# Substitutions in a minibinder against a PAAR domain-containing protein

The target was a PAAR domain-containing protein from Klebsiella pneumoniae.

Target sequence: VAELESMLQRPVLHIFRGATIGSLTRHGGVIRETSGKSTLDGHYSARVGDKVVYPDGREATIICGAGKGRVMHGESMALVGSMLDNGDEIISTPQGCQMFVFREGDALPDGFLTVPGDKH

Starting binder sequence: SLSPEQRKKMREMAKVMAKHAKELLELNGGKPYNVPLQQYQPKEMKKLYDDLEKSKHDEDVLVYESDDLKIYLDKDLNWRVVPKQ

Predicted complex (target, then binder):
């Protein structure tokens, strides 16, 4: 209890939200299908490996997500902020309830929004 | 479902979360929100969370209720906070 109270005293620094069917990308893509039946606020939850479709019929693949912060049937949850293999980015989500909350001093889960080969 | 000991531990955690729920409700536009169990994982809760991940969850379980809100363990193993009218 005291440990939890200490954890919650720190200011919220970042909030990240799960992406679902209907999530849009910066360059005009949309998630139309997902590989599982898990839901976020009644919307089918997307995960790494799911496809984004563009108006011209091309597709791209989601390549990062929540990492070990949320794994669904062996693949991590896709988020607003997840990158695609063509360099595009998920920018919106129709679900309004599911979030990840990080406060000052929190460590990010392993692999959280990490694109393979990304270095800072 | 939760055992009596699990429910007691979950309720104790939920009481603390309730003190801080207004901030997250405001950040979520006053609407119900869900956060993964692991967001509130003091060391003493690790075994309980591990046990929960191994069992089936078919429905949301009310864990804590005050005059202002309800807190559930949802079937996807998130803390769900719902404000009252």
């Amino acid at each position: 209890v005291a440990e939890l109270e200490s954890m919650l005293q720190r200011p919220v620094l970042h909030i990240f939200r799960g992406a679902t069917i209907g999530s849009l990308t910066r360059h005009g893509g949309v998630i139309r299908e997902t590989s599982g039946k898990s839901t976020l606020d009644g919307h089918y939850s997307a995960r790494v490996g799911d496809k984004v479709v563009y108006p011209d019929g091309r597709e791209a693949t989601i390549i990062c997500g929540a990492g070990k912060g949320r794994v669904m049937h062996g693949e991590s949850m896709a988020l607003v902020g997840s990158m695609l293999d063509n360099g595009d980015e998920i920018i919106s989500t129709p679900q309004g309830c599911q979030m990840f909350v990080f406060r000052e001093g929190d460590a990010l889960p392993d692999g959280f929004l990490t694109v393979p080969g990304d270095k800072h | 479902s939760l055992s009596p000991e699990q429910r007691k531990k979950m309720r104790e955690m939920a009481k603390v979360m309730a003190k801080h729920a207004k901030e997250l409700l405001e950040l979520n536009g006053g609407k119900p929100y869900n956060v993964p169990l692991q967001q509130y994982q003091p060391k003493e809760m690790k075994k309980l969370y591990d046990d929960l991940e191994k069992s089936k969850h078919d429905e949301d379980v009310l864990v804590y209720e005050s005059d202002d809100l309800k807190i559930y363990l949802d079937k996807d193993l998130n803390w769900r906070v719902v404000p009252k009218q």

All structures and effects on binding described here were computed predictions, not measurements.

## Gln41Trp

With Gln41Trp, predicted binding held steady versus the starting design. The binder's loop glutamine had only grazed target Met7, and tryptophan did little more against Leu4 and Met7. Elsewhere, binder Met17 settled against target Leu4 and Leu8, but the large ring apparently found no pocket of its own. The substitution was not kept.

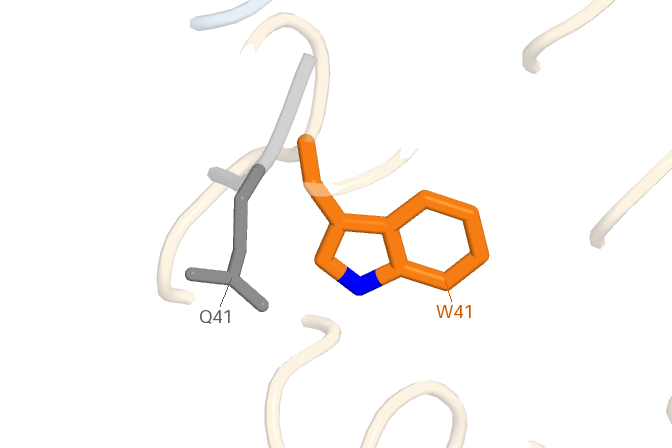
Gln41Trp, with the old side chain in gray and the new one in orange; target residues, blue in close-ups, were too distant to be drawn here. Only one of the repeated predictions is pictured each time, with dashes for its possible hydrogen bonds; a bond that most other predictions lack is treated as absent in the text.

## Pro36Ile

When it came to Pro36Ile, predicted binding got worse. Proline in the binder's first strand rested on target Phe100. Isoleucine preserved that contact and also reached target Arg70, so the contacts did not explain the decline. Proline, which stayed, may have held the backbone in a useful shape.

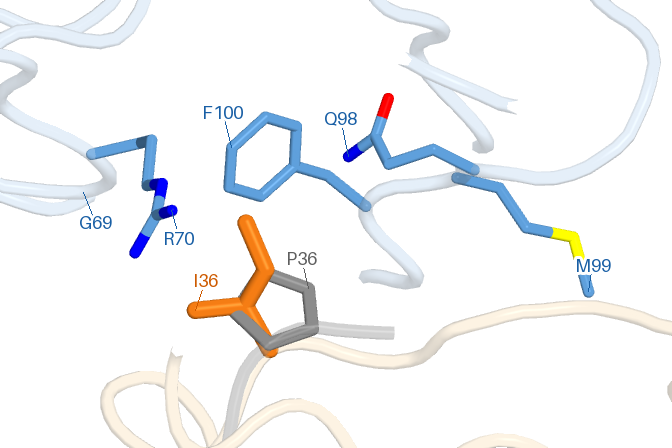
Pro36Ile beside target Gly69, Arg70, Gln98, Met99 and Phe100.

## Glu23Leu

Glu23Leu seemed not to matter for predicted binding. Glutamate in the binder's first helix lay against target Val12 and formed a salt bridge with target Arg103, whereas leucine merely brushed Val12. The bridge was probably worth little, as is common when water competes for the charges. Glutamate remained.

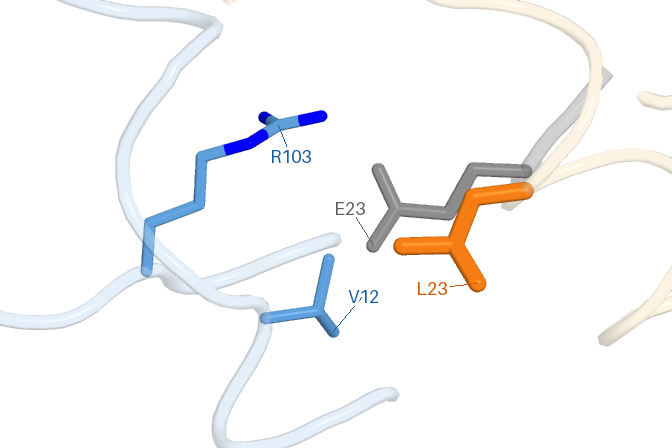
Glu23Leu with target Val12 and Arg103.

## Lys75Arg

Lys75Arg left computed binding level with the starting design. Neither residue at this binder loop position made a lasting contact with the target, which fit an uneventful exchange of one positive side chain for another. It was not carried forward.

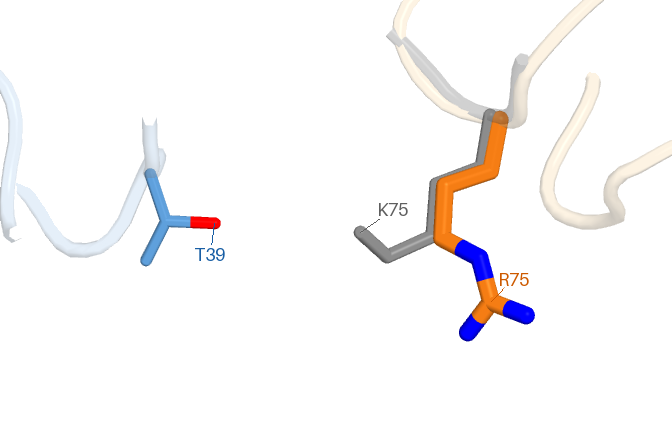
Lys75Arg with target Thr39.

## Val16Gln

As for Val16Gln, modelled binding stayed where it was. Valine in the binder's first helix touched target Leu4 and Glu5, while glutamine touched Val1 and Leu4. The carbon portion of glutamine may have been enough to cover that leucine. Valine was retained.

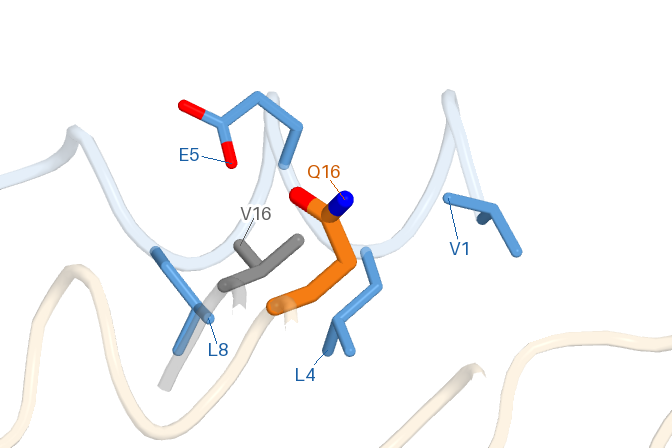
Val16Gln among target Val1, Leu4, Glu5 and Leu8.

## Asn34Glu

Asn34Glu appeared to make no difference to predicted binding and was set aside. This position in the binder's first strand lost its packing against target Gln98 but kept its backbone hydrogen bonds to Cys97 and Met99. Such pairing uses main-chain atoms, which probably explained why another side chain was tolerated.

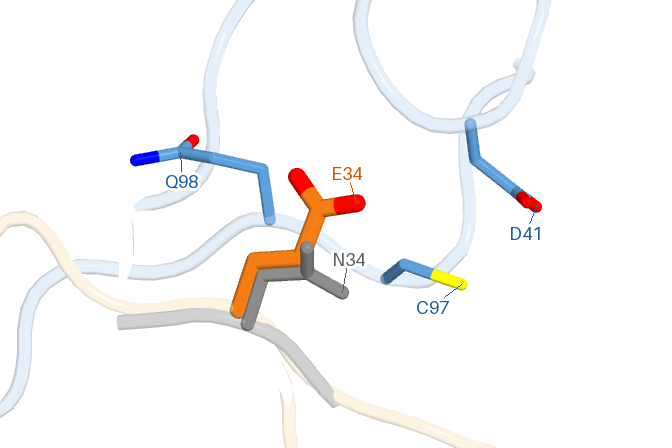
Asn34Glu with target Asp41, Cys97 and Gln98.

## Pro42Asp

With Pro42Asp, predicted binding improved greatly over the starting design. Both residues, in the loop before the binder's second helix, lay against target Glu3. Aspartate actually brought like charges together, so the local chemistry did not account for the gain.

The wider interface shifted, however. Binder Gln38 now met target Gly69 and hydrogen-bonded to Arg70, and binder Met17 reached target Leu4. In exchange, binder Leu24, Tyr40 and Lys43 gave up interactions with target Met99, Leu8 and Glu3, respectively. Replacing the rigid proline may have let the loop sit more favorably. This variant became the best design so far.

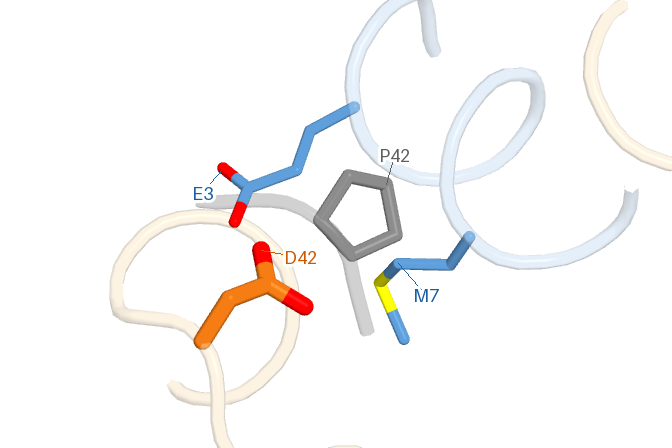
Pro42Asp near target Glu3 and Met7, with the old binder laid onto the new pose.

## Leu27Phe

In the case of Leu27Phe, predicted binding stayed about that of the Asp42 design. Both side chains reached from the binder's first helix to target Val12 and Ile15. Leucine apparently covered this hydrophobic patch well enough that an aromatic ring added nothing, and it was kept.

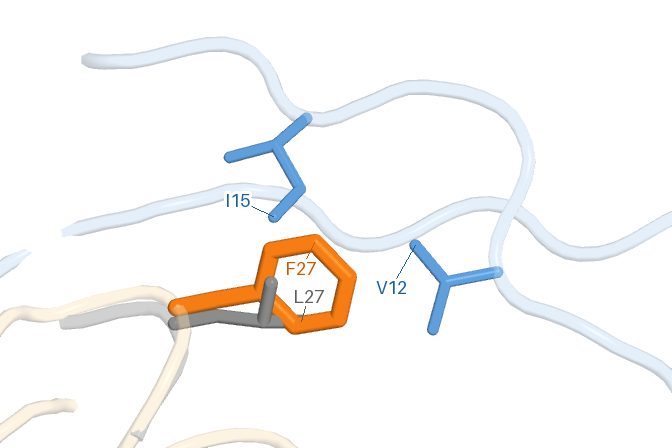
Leu27Phe with target Val12 and Ile15.

## Gln38Val/Asp42Gly

Gln38Val/Asp42Gly seemed to hurt predicted binding. Binder loop residue Gln38 had lain along target Gly69 and Arg70, hydrogen-bonding to Arg70 and the backbone of Val71. Valine, short and nonpolar, kept only the Gly69 contact. Binder Gly42 just skimmed target Glu3 and Met7, and binder Gln39 lost its backbone hydrogen bond to target Gly69. The missing polar contacts or a floppier loop could have been responsible, and neither substitution was retained.

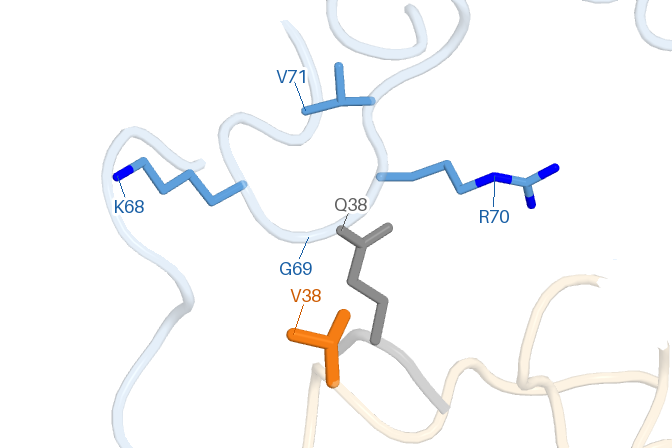
Gln38Val beside target Lys68, Gly69, Arg70 and Val71.

## Lys9Leu/Gln41Glu

With Lys9Leu/Gln41Glu, computed binding deteriorated sharply versus the best design so far. Lys9 in the binder's first helix had no stable partner, and leucine scarcely reached target Val1. In the binder's loop, Gln41 had rested on target Pro109, but glutamate made no lasting contact. Hydrogen bonds from binder Gln38 to target Arg70 and from binder Gln39 to target Gly69 also disappeared. The new charge may have unsettled the loop, although neither substitution was tested alone. Both were dropped.

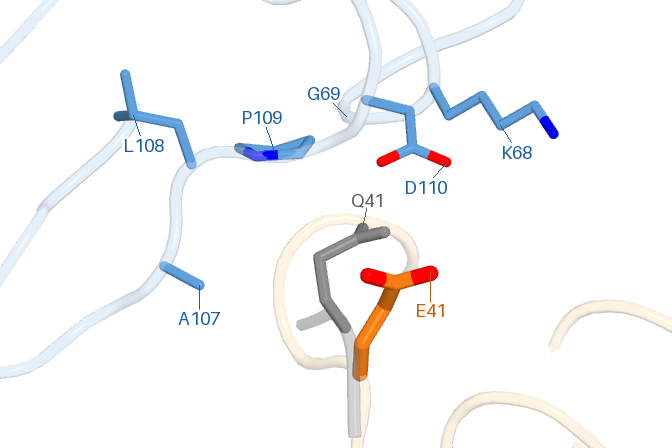
Gln41Glu with target Lys68, Gly69 and Ala107 through Asp110.

## Val35Pro/Glu44Gly

When it came to Val35Pro/Glu44Gly, predicted binding got much worse, and the binder could not be placed reliably on the target. Val35 in the binder's first strand had lightly touched target Met99 and Val101, while Glu44 in its second helix had hydrogen-bonded to the backbone of target Val1. Proline can disrupt strand pairing and glycine tends to destabilize helices, so either could have done the damage. The pair was discarded.

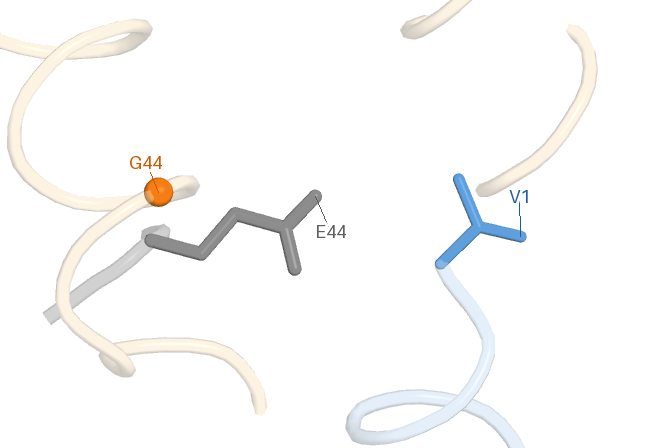
Glu44Gly near target Val1, with the variant laid onto the earlier design's pose.

## Leu77Ile

Leu77Ile seemed to help predicted binding. Neither residue, in the binder's fourth strand, touched the target consistently, so the contacts offered no explanation. Isoleucine branches close to the backbone and favors strands, and it may have steadied the fold. It joined Asp42 in the best design so far.

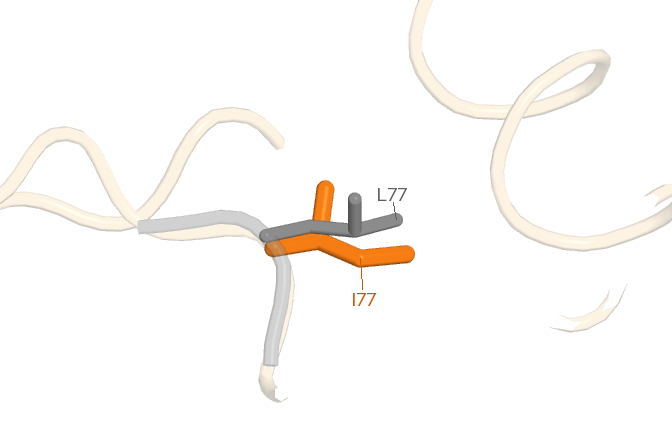
Leu77Ile, with no target residue near enough to be drawn.

## Leu24Val/Gln38Phe

With Leu24Val/Gln38Phe, modelled binding fell far below the best design so far. Position 24 in the binder's first helix traded target Val101 for Met99. Binder Phe38 only grazed target Lys68 and Gly69, losing glutamine's hydrogen bonds to Arg70 and Val71, and binder Gln39 again lost its backbone bond to target Gly69. As with valine, a nonpolar side chain seemed ill suited to position 38, though the accompanying substitution could have contributed. Neither was kept.

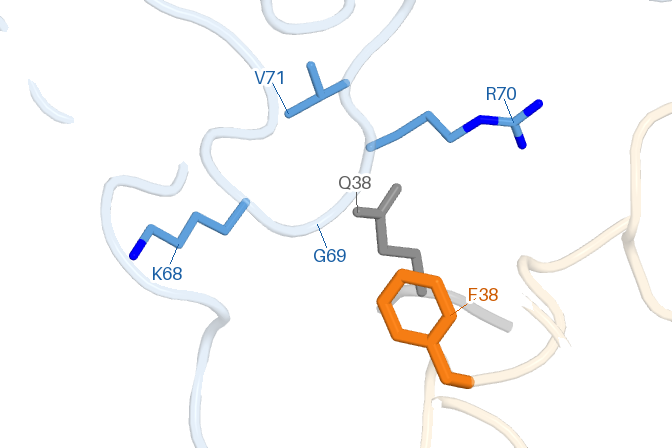
Gln38Phe beside target Lys68, Gly69, Arg70 and Val71.

## Leu27Gln

As for Leu27Gln, predicted binding stayed where it was. Glutamine kept leucine's contact with target Ile15 but lost Val12, while binder Met45 gained a contact with target Leu4. Together with the phenylalanine variant, this suggested a permissive helix position. Leucine remained.

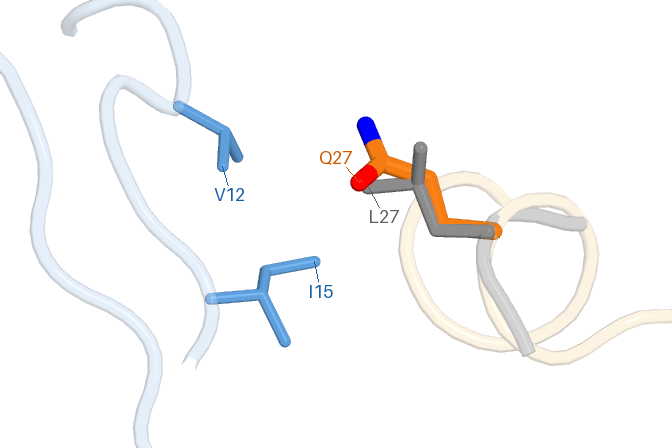
Leu27Gln with target Val12 and Ile15.

## Glu44Asn

Glu44Asn appeared to weaken predicted binding. In the binder's second helix, glutamate's hydrogen bond to the backbone of target Val1 gave way to one from asparagine to target Glu3. A longer, negatively charged side chain may have better suited the start of the target chain. Glutamate was retained.

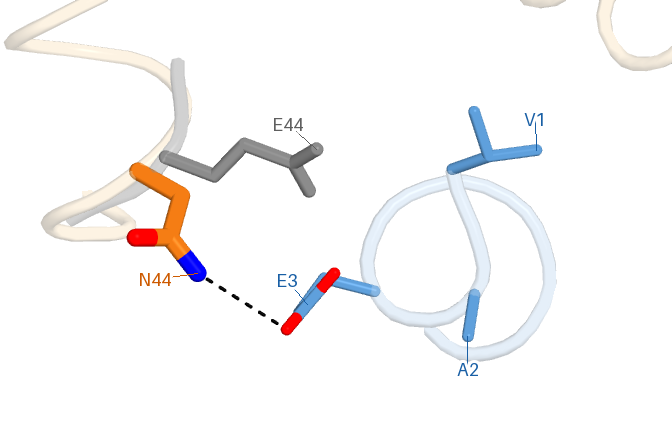
Glu44Asn with target Val1, Ala2 and Glu3.

## Gln38Glu/Met45Ile

With Gln38Glu/Met45Ile, predicted binding improved over the best design so far. Binder Glu38 still lay along target Gly69 and Arg70, but a salt bridge to Arg70 replaced glutamine's hydrogen bonds. In the binder's second helix, Met45 had made no lasting contact, whereas isoleucine nestled against target Leu4. The backbone of binder Ile77 also gained a hydrogen bond to target Arg70.

Binder Gln39 lost its backbone bond to target Gly69, and binder Gln41 left target Pro109, so neither contact appeared essential. Charge pairing and hydrophobic packing were both plausible sources of the gain, but they could not be separated. Both substitutions were carried forward.

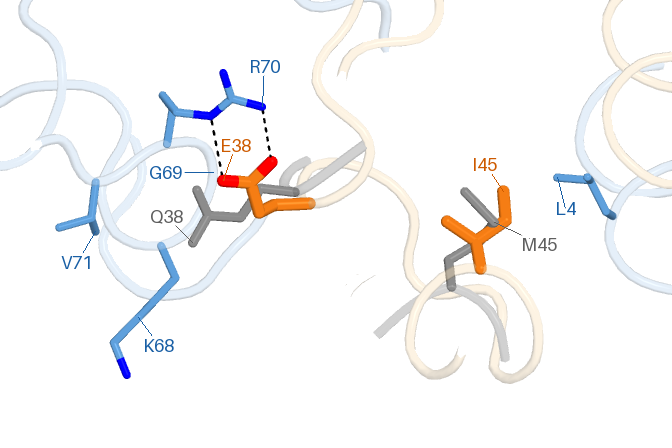
Gln38Glu/Met45Ile with target Leu4, Lys68, Gly69, Arg70 and Val71.

## Gln38Glu/Pro42Asp/Met45Ile/Leu77Ile

The best design overall combined these four substitutions. Its predicted binding was far better than that of the starting design, and its interface was modelled with confidence.

Final binder sequence: SLSPEQRKKMREMAKVMAKHAKELLELNGGKPYNVPLEQYQDKEIKKLYDDLEKSKHDEDVLVYESDDLKIYLDKDINWRVVPKQ

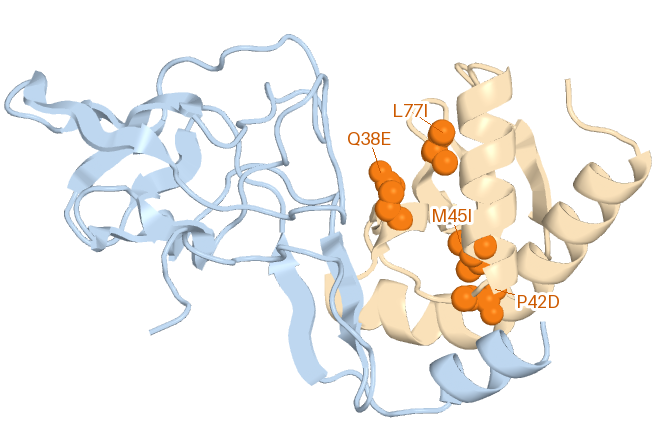
The final complex, with the target in pale blue, the binder in pale orange and the side chains that differ from the start as orange spheres.

## What the predictions favored

The predictions favored a binder whose first helix covered target Leu4, Leu8, Val12 and Ile15, and whose first strand paired through the backbone of position 34 with target Cys97 and Met99. At binder position 36, proline was preferred to isoleucine against target Phe100.

Target Arg70 was a focus of the final interface, engaging binder Glu38, Asn78 and the backbones of Asp76 and Ile77. Binder position 38 did best with a long polar or acidic side chain, glutamate having arrived together with a hydrophobic Ile45 against target Leu4. The predictions also favored aspartate at binder position 42, which gave the largest gain, glutamate at 44 reaching target Val1, and isoleucine at 77.

Binder positions 16, 23, 27, 34 and 75 tolerated the substitutions tried without benefit, as did position 41 with tryptophan. The predictions argued against shortening binder Glu44 and, on the less certain evidence of paired substitutions, against nonpolar residues at 38, glutamate at 41 and proline at 35.